Engineer: A tryptophan on a target helix, flanked by other aromatic rings, marks this site on a GyrI-like domain-containing protein from Paenibacillus. The binder is a 70-residue minibinder with three helices.

The target sequence, possibly one domain of the protein: MPIIDIRIVQKPSFKAVGLPISWTPESVNPADNELSKLWGRFNPRANEIPFRVPGKMYGLEQFKPGFKPGDPIDYVACVEVSEAGDIPHGMVSADIPEASYVVVTCKGTINDINSAYGHFWSTWLGQHPEYEVVPGWNFEYYDERFLGNASPDSEYSVWFPVRLRQGGS

The starting binder: MTVPELIKDLDKYLEESDDKESAYKAVYNKLYEVLKNYDLDEEDYYMIFNYWIGIDLFFSFLEEEEEKKK

Analyst: All structures and outcomes here are what a structure prediction model expects, and real binding may differ. Each variant is compared with the parent sequence, meaning the best design so far.

Engineer: What do N50I and F61R do in binder helix 3?

Analyst: The variant comes out far behind in the prediction. Isoleucine stays among the target's aromatics but cannot form the asparagine's hydrogen bonds to target W121 and N138. Arginine puts a charge beside target I110 and loses the phenylalanine's contact with target N149. Either substitution could be responsible.

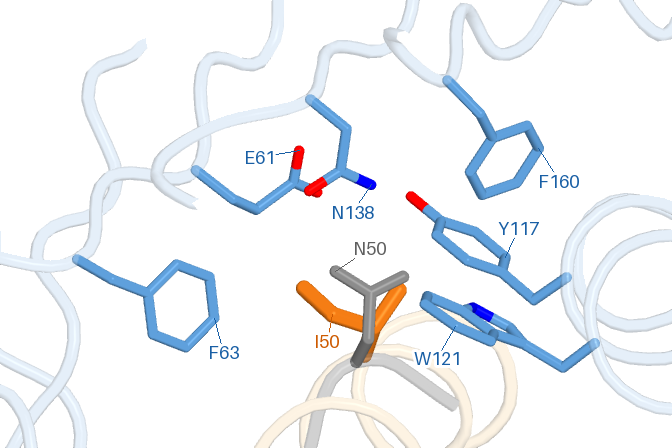
N50I near target F63, W121 and N138, with the old side chain gray, the new one orange and target residues blue. Here and below, any dashes link polar atoms that lie close in one sampled model; the description keeps to bonds found in a majority of the models.

Engineer: And Y46K with S60D, on the same helix?

Analyst: That pair is predicted to be damaging. Binder Y46 lies against target F63, W121 and P135 and hydrogen-bonds to the G136 backbone, whereas lysine reaches only F63 and F67. The aspartate adds a hydrogen bond to target S36, which apparently does not make up for the missing ring.

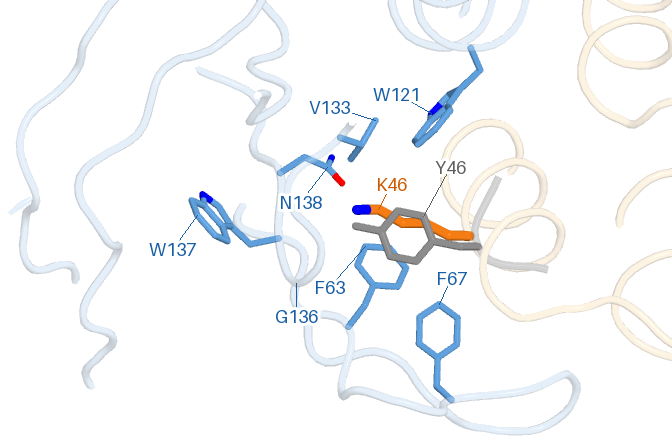
Y46K beside target F63, F67, W121 and G136.

Engineer: How about G54T and E64N, also in helix 3?

Analyst: They come out behind. Threonine presses against target I113, N114 and Y117, which glycine only grazes, and binder Y51 and I55 lose their hydrogen bonds to N114, perhaps through crowding. The shorter N64 also gives up the glutamate's bond to target N149.

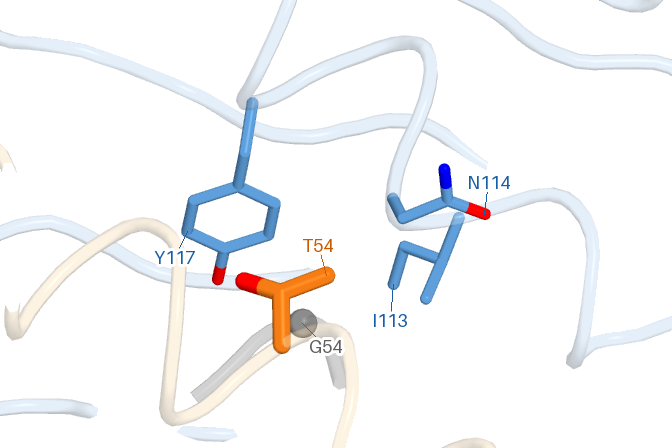
G54T facing target I113, N114 and Y117.

Engineer: What if helix 3 takes F49L, D56H and F61V together?

Analyst: They are predicted to be tolerated, with no gain, so the parent sequence stays. Leucine retains target P25, F63, F67 and I73, and valine retains I110, N111 and N149, suggesting that smaller hydrophobic groups can serve. Histidine trades the aspartate's hydrogen bond to target W23 for contact with target V28 and L35.

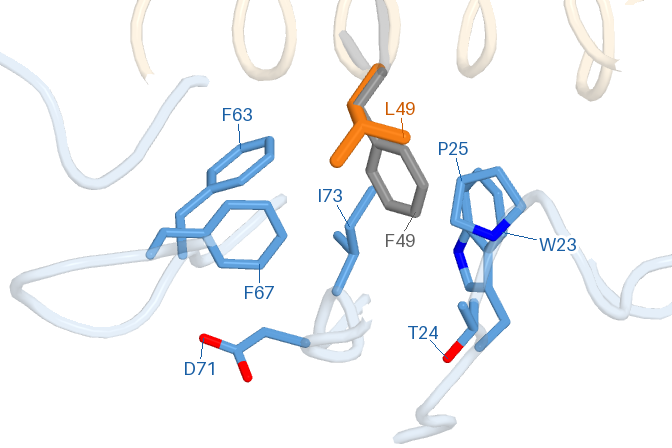
F49L among target W23, P25, F63, F67 and I73.

Engineer: What about D56K alone?

Analyst: It comes out ahead in the prediction and is carried forward. The aspartate's hydrogen bond to target W23 goes, but lysine lies along W23 and V28, bonds to the target N29 backbone and forms a salt bridge with E34. A long, positive side chain probably suits this stretch, offering hydrocarbon to the nonpolar residues and an amine to the acid.

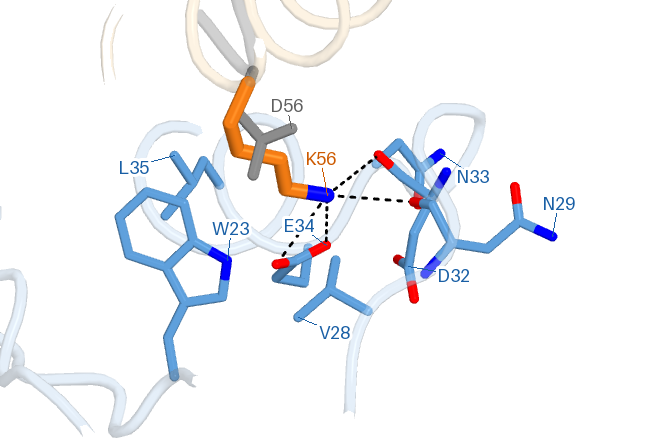
D56K with target W23, V28, N29 and E34.

Engineer: How does P4D fare, near the start of helix 1?

Analyst: It is predicted to be severely damaging. Proline only brushes target W121 and S122. Aspartate settles against S122, while binder I7 loses that contact and binder D11 leaves target G118. Proline's rigidity may help position the helix, though these small changes don't fully explain so large a drop.

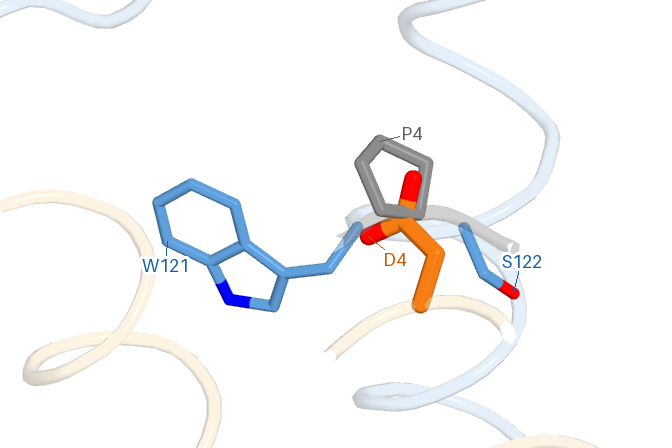
P4D next to target W121 and S122.

Engineer: And K68F, at the far end of helix 3?

Analyst: The prediction is about level, and the substitution is not kept. Lysine has no stable partner there, while phenylalanine reaches target N149. Extra contact with this polar edge seems to be worth little.

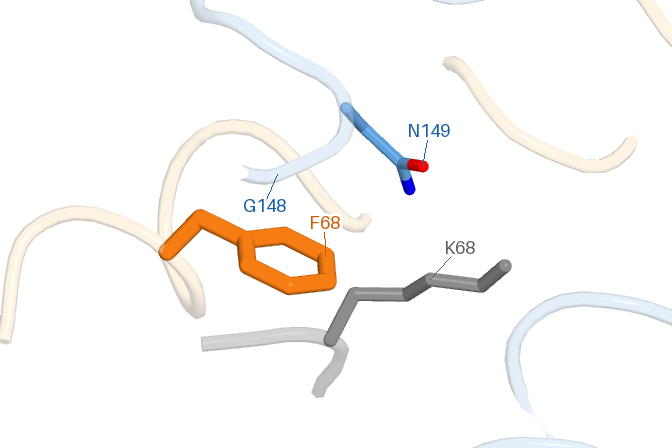
K68F near target G148 and N149, with the old binder laid onto the new pose.

Engineer: What happens with N50S?

Analyst: This variant falls behind. In this parent sequence the asparagine simply rests on target W121. Serine does too and even hydrogen-bonds to it, but binder Y46 loses its bond to target G136, and binder F49 leaves target F67. Taken with the isoleucine variant, this suggests that both size and polarity matter here.

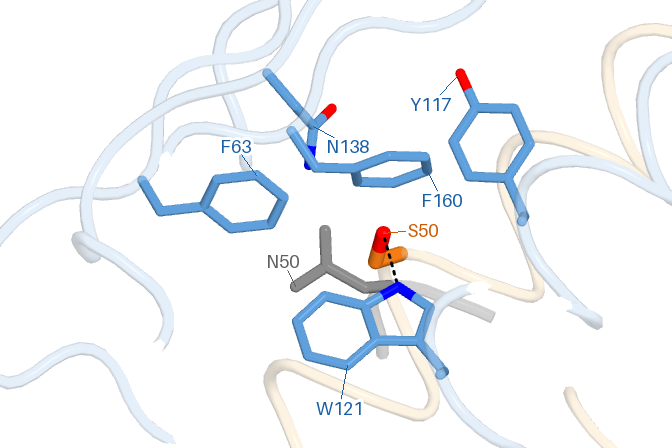
N50S among target F63, Y117, W121 and N138.

Engineer: What does L35D do in binder helix 2?

Analyst: It is predicted to be tolerated, but is not adopted. Leucine's contact with target P25 gives way to a negative charge near target E26. That ought to repel, though binder Y45 gains a hydrogen bond to E26 and may offset the cost.

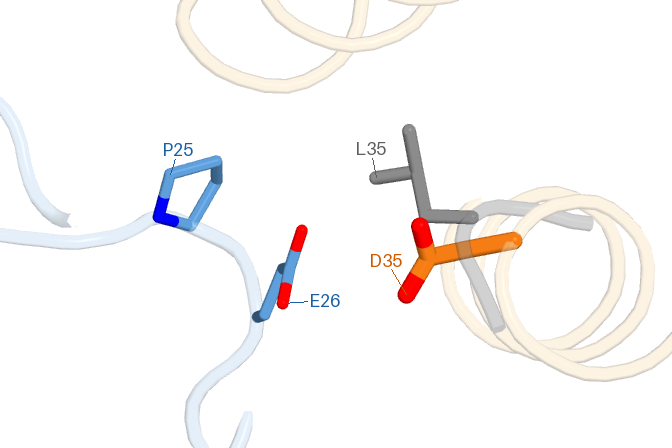
Binder L35D beside target P25 and E26.

Engineer: How about I7R in helix 1 with I55V in helix 3?

Analyst: Together they come out far behind, and the binder shifts on the target. Arginine touches target Y117 instead of the isoleucine's G118 and S122. Position 55 loses its backbone hydrogen bond to target N114 and nearly all contact with it. The isoleucines may help seat the binder on that target helix, but their effects can't be separated.

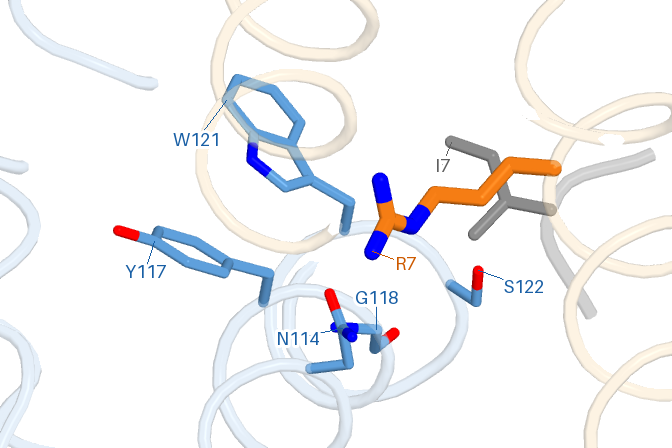
I7R along target Y117, G118, W121 and S122.

Engineer: And Y46K paired with W52L, both in helix 3?

Analyst: The prediction finds this highly damaging. Lysine again lacks the tyrosine's contacts with target W121, P135 and G136. Leucine keeps target P25 but loses W23, which the broader tryptophan reaches. Removing aromatic surface in both places plausibly compounds the loss.

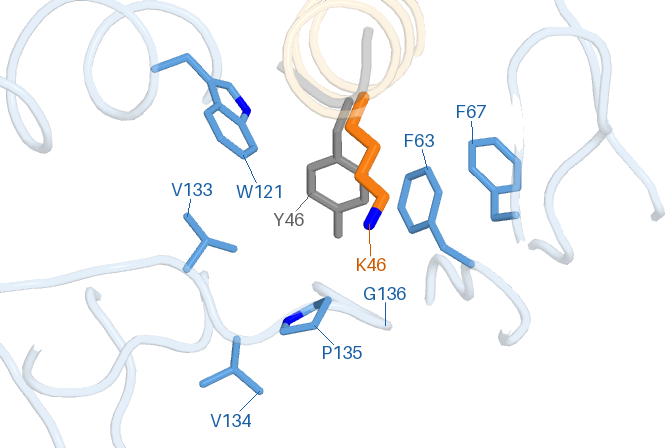
Y46K near target F63, F67, W121 and P135.

Engineer: What if Y46K comes with I53V in helix 3 and Y38S in the preceding loop?

Analyst: That variant comes out behind. Serine drops the tyrosine's contact with target P69. Valine holds target W23 and E61 but, being shorter than isoleucine, misses F63, I73 and Y117. Lysine again meets only target F63 and F67. Every Y46K variant trails, which casts suspicion on it, although it never appears alone.

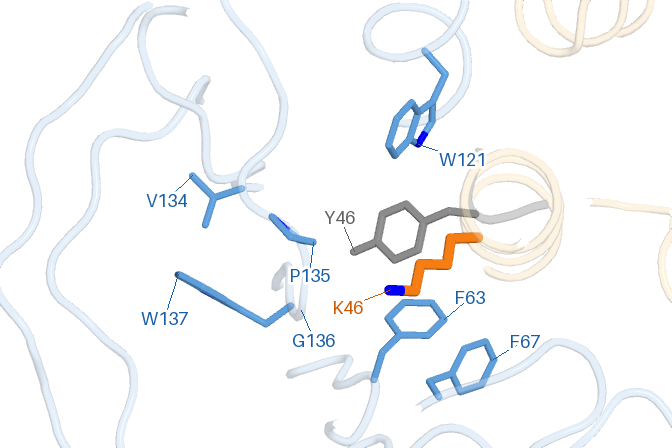
Y46K with target F63, F67, W121, P135 and G136.

Engineer: What comes of D11Q in helix 1 and F49A in helix 3?

Analyst: The pair is predicted to be advantageous, and both join the parent sequence. Glutamine keeps the aspartate's contact with target G118 and, with its longer reach, hydrogen-bonds to N114. Alanine gives up target P25, F63 and I73, retaining F67, while binder N50 gains contact with F63. The large ring seems dispensable, as the leucine variant suggests, but neither substitution can take sole credit.

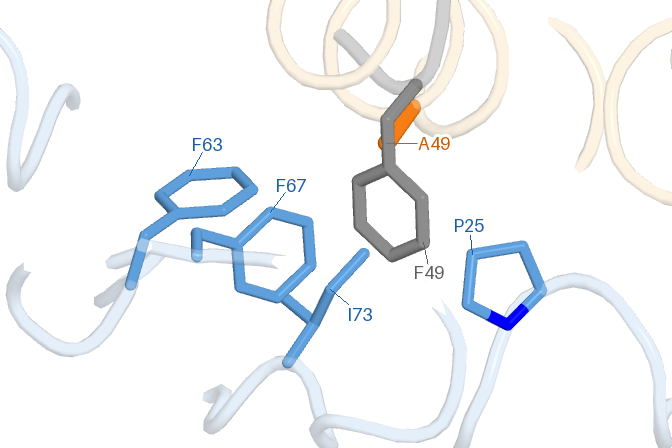
F49A facing target P25, F63, F67 and I73.

Engineer: And Y24F in helix 2, with L57I and S60D in helix 3?

Analyst: This set comes out ahead and is carried forward. Phenylalanine touches target N114 as tyrosine does. Isoleucine keeps target I113 but sheds target L35, Y117 and E140. Where serine only touches target L35, aspartate hydrogen-bonds to the backbone of E34 and L35, despite E34's like charge. Backbone NH groups are good partners for a carboxylate, so this may help. However, S60D also appears in an earlier losing pair, bonding to target S36, so its value may depend on context.

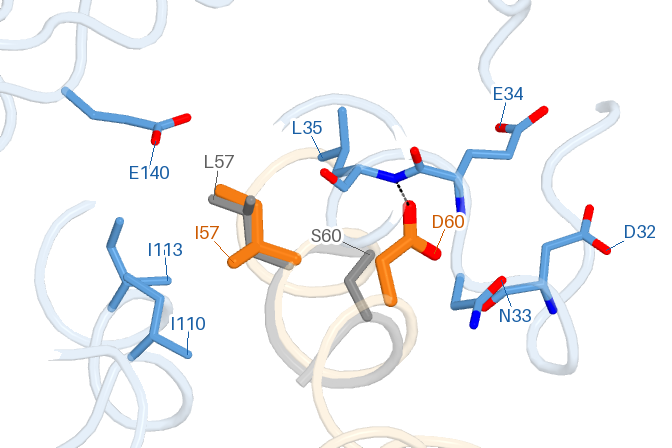
S60D and L57I near target N33, E34, L35, I113 and E140.

Engineer: How do F58W and L62E fare in helix 3?

Analyst: They are predicted to be neutral and are left out. Tryptophan still rests on target N111, but the position loses its backbone hydrogen bond there. Glutamate bonds to N111, which leucine hardly reaches, so the changes may cancel.

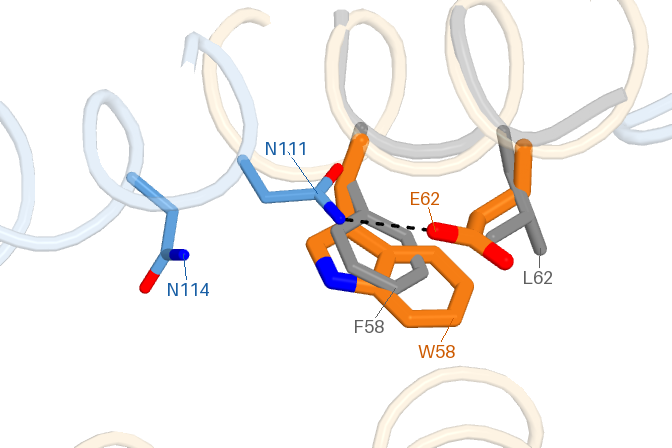
F58W and L62E beside target N111 and N114.

Engineer: What about Y32K in helix 2 with N50L?

Analyst: The prediction puts them behind. Lysine, like tyrosine, touches target E26, without forming a salt bridge. Leucine fits against target F63, W121 and N138 but forfeits the hydrogen bonds that asparagine makes to W121 and N138 in this parent sequence. That loss is the likelier cause, given the other variants at 50.

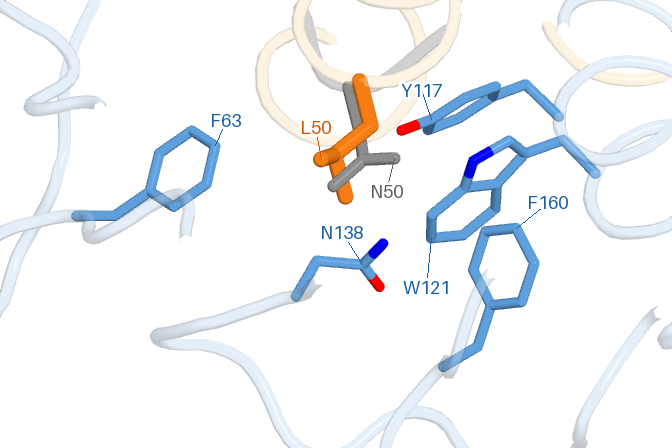
N50L among target F63, Y117, W121 and N138.

Engineer: And Y46L with A49N?

Analyst: These are predicted to be strongly damaging. Leucine preserves contact with target F63 and W121 but loses F67, P135 and the bond to G136, so hydrophobicity alone may not replace tyrosine. Asparagine trades alanine's contact with target P25 for I73, placing an amide in nonpolar surroundings, which could add to the cost.

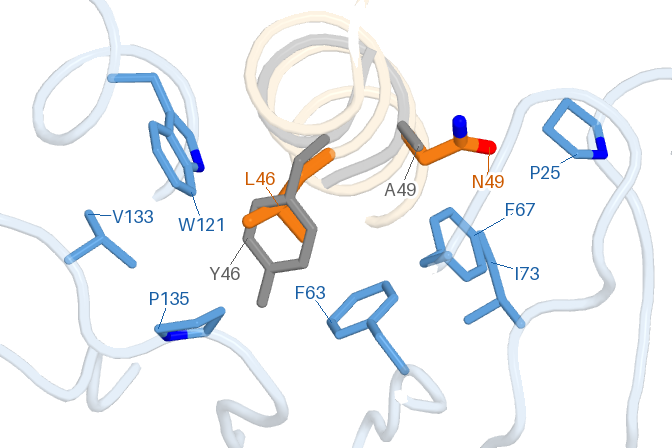
Y46L and A49N with target P25, F63, F67, I73, W121 and P135.

Engineer: What does D60Y do by itself?

Analyst: It comes out behind. Tyrosine touches target L35 and S36 and hydrogen-bonds to N149, but abandons the aspartate's bonds to the target backbone at E34 and L35. The compact polar fit appears more valuable than the ring's reach.

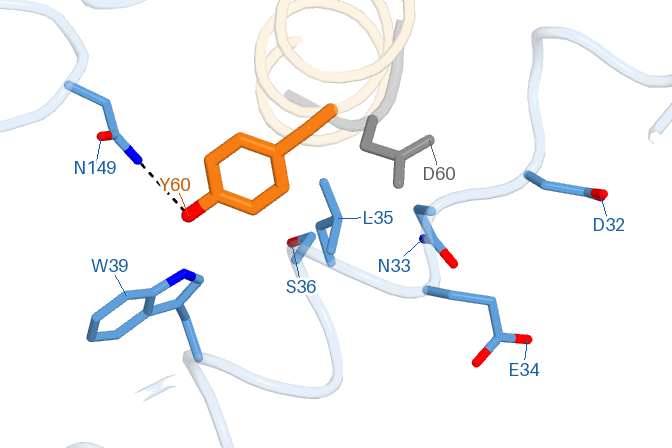
D60Y near target E34, L35, S36 and N149.

Engineer: Which design is best overall?

Analyst: The one carrying D11Q, Y24F, F49A, D56K, L57I and S60D. It comes out far ahead of the start, with a confidently predicted interface.

Its sequence: MTVPELIKDLQKYLEESDDKESAFKAVYNKLYEVLKNYDLDEEDYYMIANYWIGIKIFFDFLEEEEEKKK

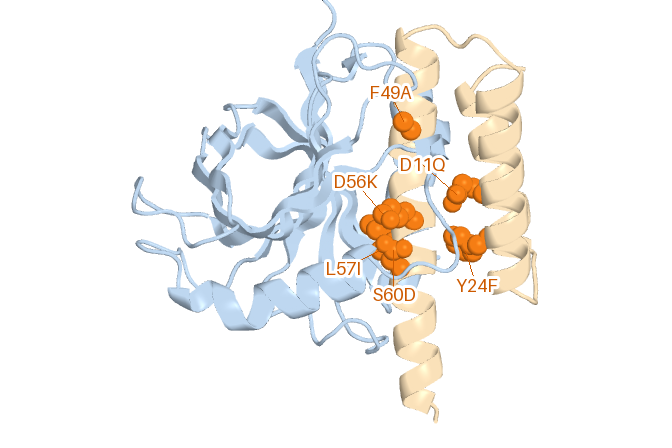
The whole final complex, with the target pale blue, the binder pale orange and side chains that differ from the start as orange spheres.

Engineer: So what does this target want from a binder?

Analyst: The predictions favor an interface carried by helix 3, with tyrosine at 46 and asparagine at 50 against target F63 and W121, combining close fit with hydrogen bonds. Further along, they favor lysine at 56 reaching target E34, the only gain traced to a single substitution, and aspartate over tyrosine at 60 for the nearby backbone. Helix 1 does best with its proline at 4.

Grouped substitutions give weaker support for keeping binder I7, W52, I53 and I55 as hydrophobic contacts, glycine at 54 where the helices approach, and glutamine at 11 for target N114. Positions 49 and 61 appear to accept smaller nonpolar side chains.

The predictions disfavor variants that remove the ring at 46, make 50 shorter or hydrophobic, or put charge at 4 or 7. Added bulk near target N111 or N149 brings no predicted benefit.